Scientist: The target is an AlpA family phage regulatory protein from Pseudomonadota, or possibly one domain of it.

Its sequence is: MSESVTPALKPGDRFIRRDEVQRLTGLSRSSIYARNQHDPDWPKPISLGPNTVAWIESEVLAWASRQIARARRTA

The starting minibinder has 88 residues: SDEELKELKKNALMLAFAHGPAAMKQVKEMDKKLKKIKDAEKVYDLYENWRNKKGKKILEADPDFTEDDMKEYKRLTKKFEKSYKKAQ

Here is the predicted structure of the unmutated complex.
Amino acid sequence: MSESVTPALKPGDRFIRRDEVQRLTGLSRSSIYARNQHDPDWPKPISLGPNTVAWIESEVLAWASRQIARARRTA
Amino acid sequence: SDEELKELKKNALMLAFAHGPAAMKQVKEMDKKLKKIKDAEKVYDLYENWRNKKGKKILEADPDFTEDDMKEYKRLTKKFEKSYKKAQ
Repeated sequence: MSESVTPALKPGDRFIRRDEVQRLTGLSRSSIYARNQHDPDWPKPISLGPNTVAWIESEVLAWASRQIARARRTA
Repeated sequence: SDEELKELKKNALMLAFAHGPAAMKQVKEMDKKLKKIKDAEKVYDLYENWRNKKGKKILEADPDFTEDDMKEYKRLTKKFEKSYKKAQ
């Protein structure tokens, strides 16, 4: 009998934890969690447990790409 | 002054956010209450009461909390305490 099976992430995707999000974005711990509340463009974390969350790596990188694009957009 | 009170509130919120994902609903409620407070002592008490009642337990239960996170938490705590002294 198949137990609960999480679908595989797309190629190039993985779950990353908050420390990896910090390494990828340069954001502080408190800033990351504040963005969960206040930034609709920030990728919503996936709950893995009561005080355990993860992000999808490609979603974090997509957010970073949008920030670069916004910063380099000409008027 | 109003500027010192604003800084104190900001520091309280950022320190509260540092408690991790299980705190987020409570931090949202804290933010709403802080908007109406004009007394630095009441800001300090709101945060400290929450930390003592709930925040410590949330932090202790966070499996992602690292030694580097503790260093950041201590820095935020000092910043909060310093801003309280200025706002008194």

Where does it sit?

Colleague: On a largely helical surface that includes the target's Arg17, Arg18, Arg29, Ser30, Tyr33, Ala34, Gln37 and His38, with Asn51 and Val53 alongside. All structures and outcomes here are computed, and none has been checked by experiment.

Scientist: What happens with Leu59 to Phe in the binder's third helix and Asp62 to Lys in the following loop?

Colleague: Predicted binding is greatly reduced relative to the start, and the binder cannot be placed reliably. Its Asp62 forms a salt bridge with target Arg29 and rests against Asn51, while Leu59 only grazes that arginine. Lysine probably turns attraction into repulsion, though the two mutations are not tested separately.

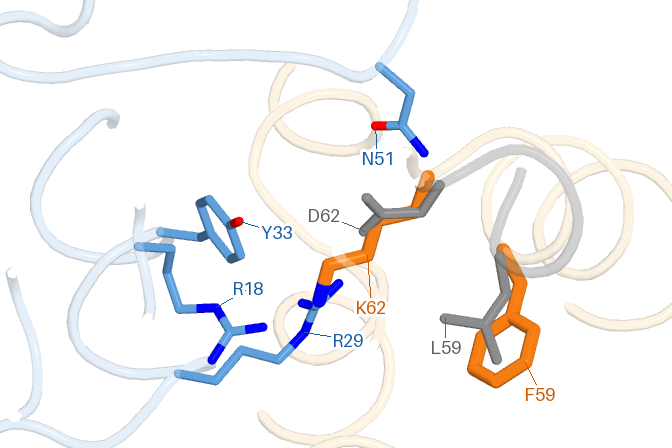
Asp62 to Lys and Leu59 to Phe are overlaid on the earlier pose near target Arg29 and Asn51, with old side chains gray, new ones orange and target residues blue. Each close-up shows one of several predicted models, with close polar atoms joined by dashes; a bond that most other predictions lack is treated as absent in the text.

Scientist: And Asp31 to Thr with Asp64 to Trp?

Colleague: That design is strongly disfavored by the calculation, with no dependable complex. Binder Asp64, in the same loop, has a salt bridge to target Arg17 and a backbone hydrogen bond to Arg18. Binder Asp31, in the second helix, merely brushes target His38, so the lost loop charge is the likelier cause.

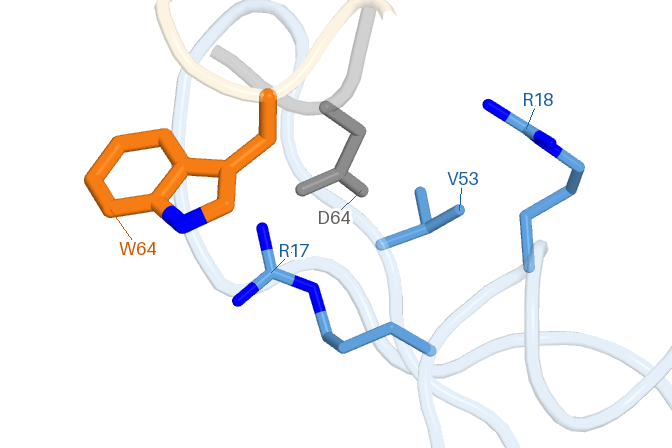
Asp64 to Trp is overlaid on the earlier pose beside target Arg17, Arg18 and Val53.

Scientist: How about Ala22 to Gln with Leu76 to Pro?

Colleague: The pair is predicted to be very harmful, leaving the binder's placement uncertain. Its Ala22, in the second helix, sits against target Asn51 and makes a backbone hydrogen bond to it, so glutamine may not fit. Binder Leu76 hardly reaches target Ser30, but proline could distort the fourth helix.

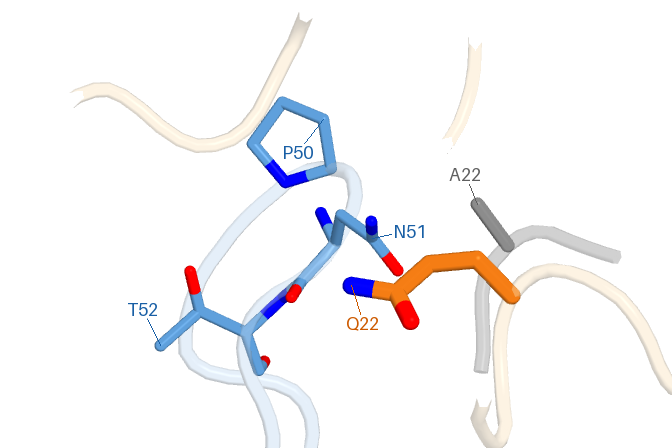
Ala22 to Gln is overlaid on the earlier pose by target Pro50, Asn51 and Thr52.

Scientist: What about Ala22 to Glu with Asp31 to Tyr?

Colleague: This design is predicted to bind far more weakly, again without a trustworthy arrangement. A longer side chain may crowd target Asn51, although the binder's new tyrosine, at a position near target His38, could also contribute.

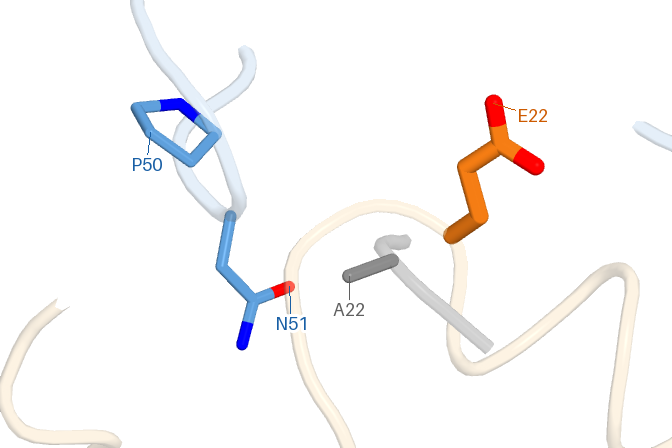
Ala22 to Glu is overlaid on the earlier pose by target Pro50 and Asn51.

Scientist: And Asp64 to Ile alone?

Colleague: It is predicted to be highly deleterious, so the start remains the running best. No reliable complex emerges, and this time a single mutation is responsible. Isoleucine cannot pair with target Arg17, and its branching may also disturb the loop shape that allows the hydrogen bond to target Arg18.

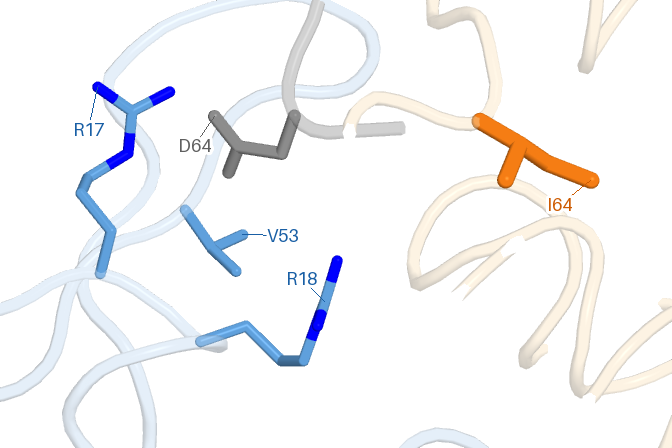
Asp64 to Ile is overlaid on the earlier pose beside target Arg17 and Arg18.

Scientist: What do Phe17 to Tyr and Glu29 to Lys do?

Colleague: Predicted binding is improved, and this design becomes the running best. Binder Phe17, in the first helix, lies against target Ser30, Tyr33, Ala34, Gln37 and His38. Tyrosine keeps the ring and adds a hydroxyl, gaining hydrogen bonds to Gln37 and His38. That plausibly explains the gain, but binder position 29 may contribute despite having no lasting contact before or after.

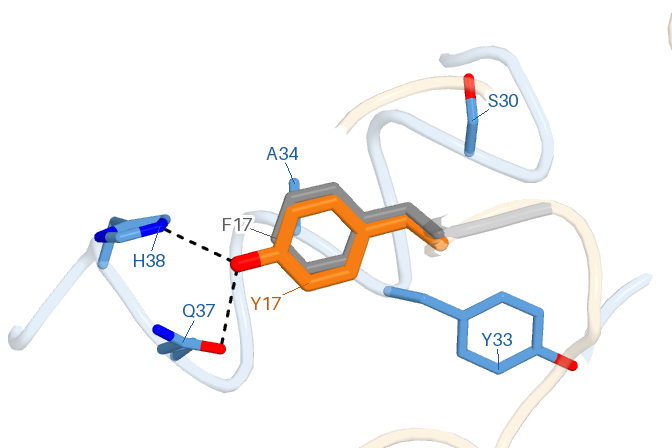
Phe17 to Tyr is shown among target Ser30, Tyr33, Ala34, Gln37 and His38.

Scientist: Then Lys6 to Glu, Lys42 to Asp and Glu60 to Lys?

Colleague: Together they are disfavored by the calculation. These positions, in the binder's first and third helices, have no persistent contact with the target in either design, so the contacts do not explain it.

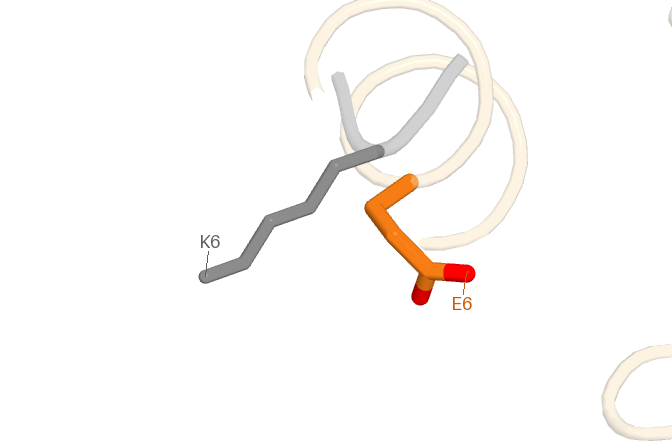
Lys6 to Glu is shown, with no target residue near enough to draw.

Scientist: How does Met24 to Glu fare?

Colleague: It is predicted to be beneficial and is carried forward. In the binder's second helix, methionine leans on target Tyr33, whereas glutamate just grazes Gln37. Elsewhere, binder Met14 gains contact with target Ser31. A small shift in seating, or more negative charge facing an arginine-rich site, might be responsible.

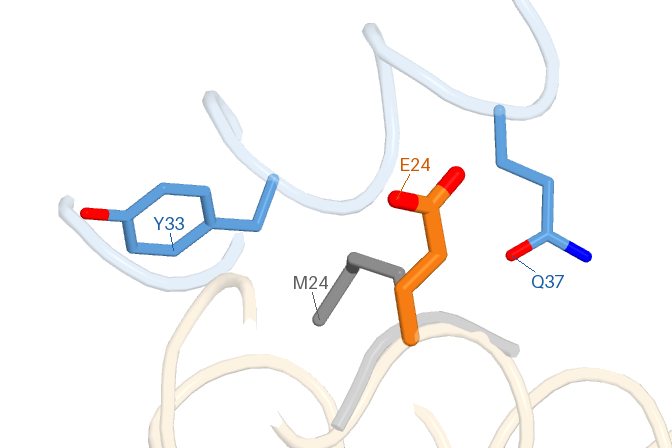
Met24 to Glu is shown with target Tyr33 and Gln37.

Scientist: And Glu60 to Lys by itself?

Colleague: Predicted binding is sharply reduced, and the binder has no convincing placement. Its Glu60 has no stable target contact, so I can only suspect an unfavorable charge change near the acidic loop. The earlier triple mutation included this change and lost less, so the surrounding sequence seems to matter.

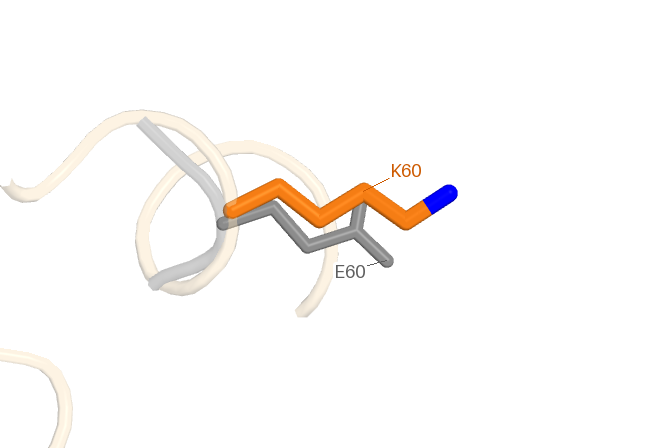
Glu60 to Lys is overlaid on the earlier pose, with no target residue near enough to draw.

Scientist: What about Ala18 to Phe, Asp31 to Lys and Glu41 to Gln?

Colleague: That design is predicted to bind more tightly, and all three mutations enter the running best. Binder position 18, in the first helix, keeps its backbone hydrogen bond to target Arg29 and now lays a ring against it, a common pairing for arginine. Binder position 31 still only skims target His38, and position 41 stays out of contact. Meanwhile binder Met14, Tyr17 and Phe65 lose their packing against target Ser31, Tyr33 and Arg29, respectively. The ring is the likeliest source of the gain, though this design does not isolate it.

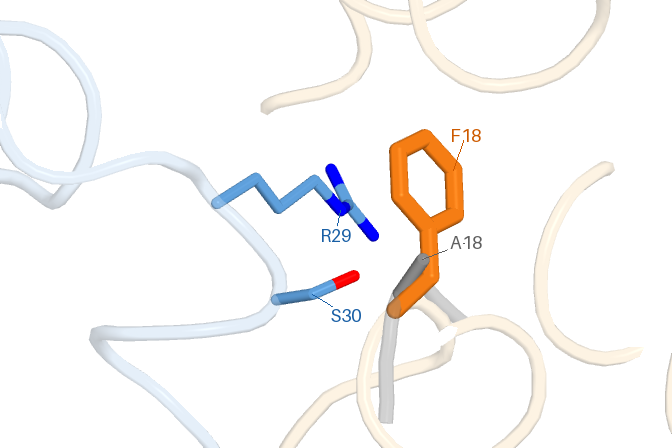
Ala18 to Phe is shown beside target Arg29 and Ser30.

Scientist: What follows from Phe18 to Thr?

Colleague: The calculation strongly disfavors it. The backbone hydrogen bond to target Arg29 survives, but the packing disappears, which suggests that the ring matters. Threonine's branched side chain also tends to suit helices poorly.

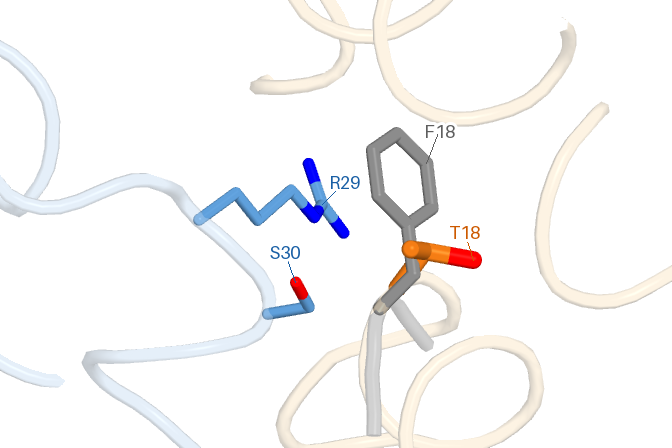
Phe18 to Thr is shown beside target Arg29 and Ser30.

Scientist: And Leu76 to Thr?

Colleague: Predicted binding is reduced. The binder loses its faint contact with target Ser30. That seems a small thing to lose, so leucine may also support the fourth helix or its packing within the binder.

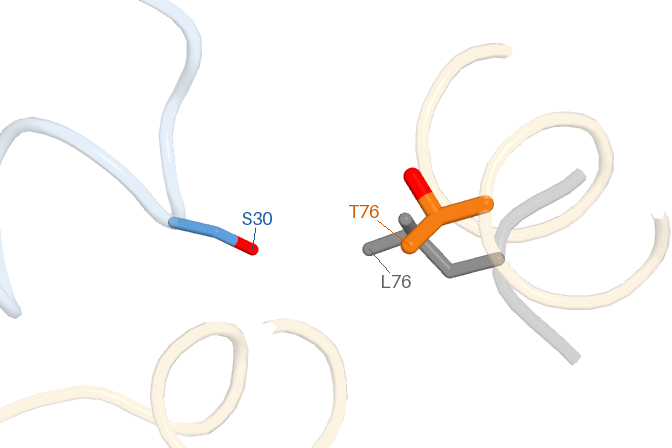
Leu76 to Thr is shown near target Ser30.

Scientist: How about Phe18 to Trp with Leu76 to Glu?

Colleague: The combination is predicted to be severely deleterious. Tryptophan keeps both interactions with target Arg29 and also reaches Ser30. However, binder Glu76 makes no lasting contact, and binder Asp69 stops packing against Arg29. The larger ring may displace its neighbors, or replacing leucine with a polar residue may again be costly.

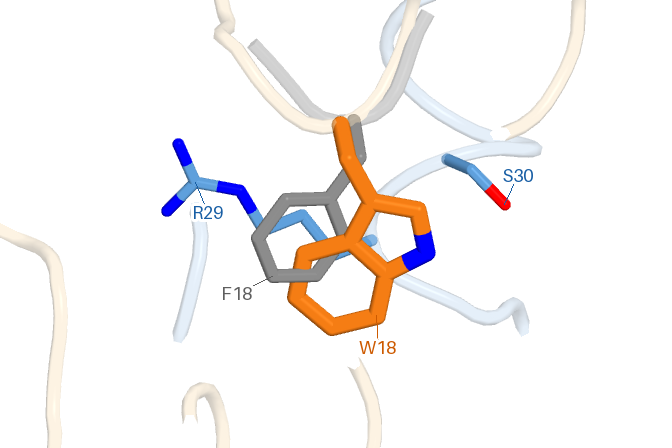
Phe18 to Trp is shown beside target Arg29 and Ser30.

Scientist: What do Lys31 to Met, Asp64 to Trp and Asp69 to Gln give?

Colleague: A design predicted to bind much more weakly, with no credible docking. Binder Asp69, in the fourth helix, forms salt bridges with target Arg18 and Arg29, while binder Asp64 pairs with target Arg17. Neutral replacements cannot supply those bridges, which probably matters more than binder Lys31's glancing contact with target His38.

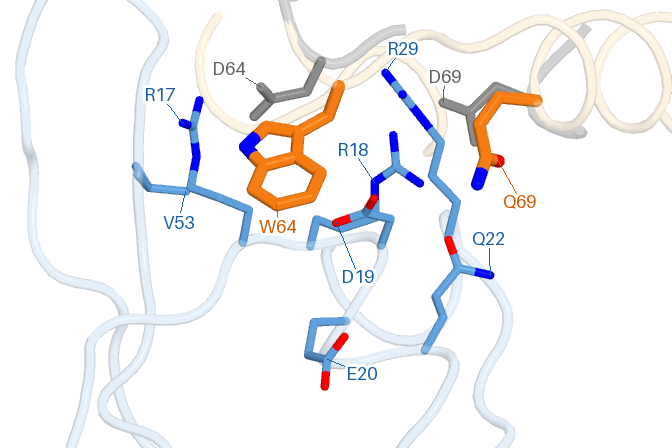
Asp64 to Trp and Asp69 to Gln are overlaid on the earlier pose near target Arg17, Arg18 and Arg29.

Scientist: And Tyr17 to His?

Colleague: Predicted binding is essentially unchanged, and the running best keeps tyrosine. Tyrosine lies against target Ser30, Ala34, Gln37 and His38, with a hydrogen bond to His38. Histidine packs only against Ala34 and hydrogen bonds to Gln37. A smaller polar ring apparently serves about as well.

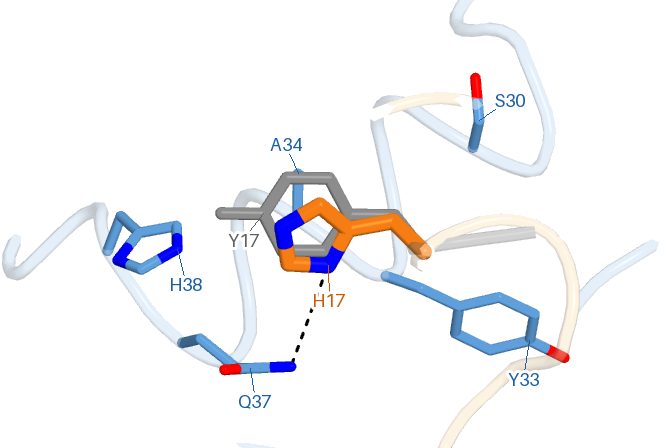
Tyr17 to His is shown among target Ser30, Tyr33, Ala34, Gln37 and His38.

Scientist: What about Pro21 to Ile with Lys28 to Leu?

Colleague: They are predicted to be very harmful together. In the binder's second helix, Pro21 touches target Tyr33 and Val53, but isoleucine keeps only Tyr33. Leucine loses the contact that binder Lys28 makes with target Gln37. Binder Tyr17 also lets go of target His38, and binder Ala22 no longer packs against target Asn51. Such scattered losses suggest that the binder shifts, through either mutation or both.

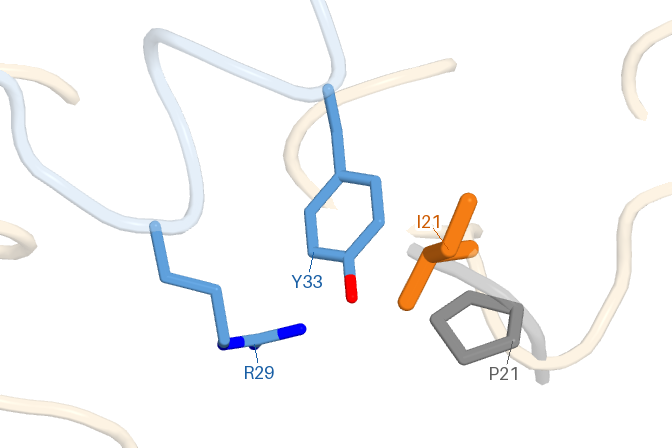
Pro21 to Ile is shown near target Arg29 and Tyr33, with the old binder overlaid on the new pose.

Scientist: Which design is best overall?

Colleague: The one carrying Phe17 to Tyr, Ala18 to Phe, Met24 to Glu, Glu29 to Lys, Asp31 to Lys and Glu41 to Gln. It is predicted to bind far more tightly than the start, with a confidently modelled interface.

Its sequence is: SDEELKELKKNALMLAYFHGPAAEKQVKKMKKKLKKIKDAQKVYDLYENWRNKKGKKILEADPDFTEDDMKEYKRLTKKFEKSYKKAQ

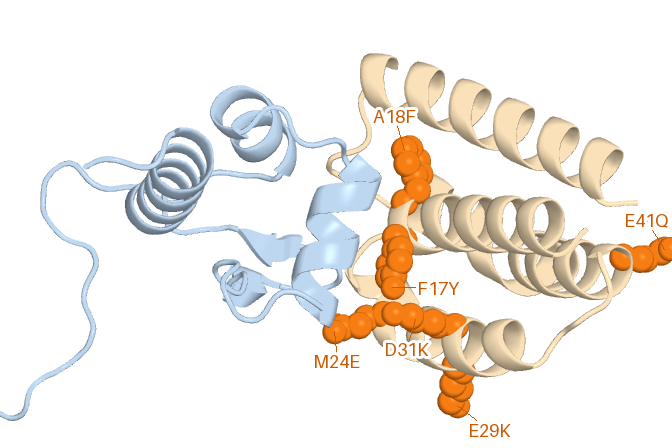
The final complex shows the target in pale blue, the binder in pale orange and side chains that differ from the start as orange spheres.

Scientist: So what does this target want from a binder?

Colleague: The predictions favor acidic side chains at binder positions 62, 64 and 69, facing target Arg17, Arg18 and Arg29, with the clearest evidence for Asp64. On the binder's first helix, they favor phenylalanine at 18 against target Arg29, and a hydrogen-bonding ring, tyrosine or histidine, at 17 near target Gln37 and His38. Glutamate is preferred to methionine at binder position 24. Keeping the binder's Pro21, small Ala22 and Lys28 also looks sensible, though that rests on combined mutations.

The calculation disfavors removing those acidic charges, putting threonine at binder position 18, and replacing binder Leu76 with a polar residue. It also disfavors lysine at binder position 60, so even a residue without a steady target contact is not necessarily free to change.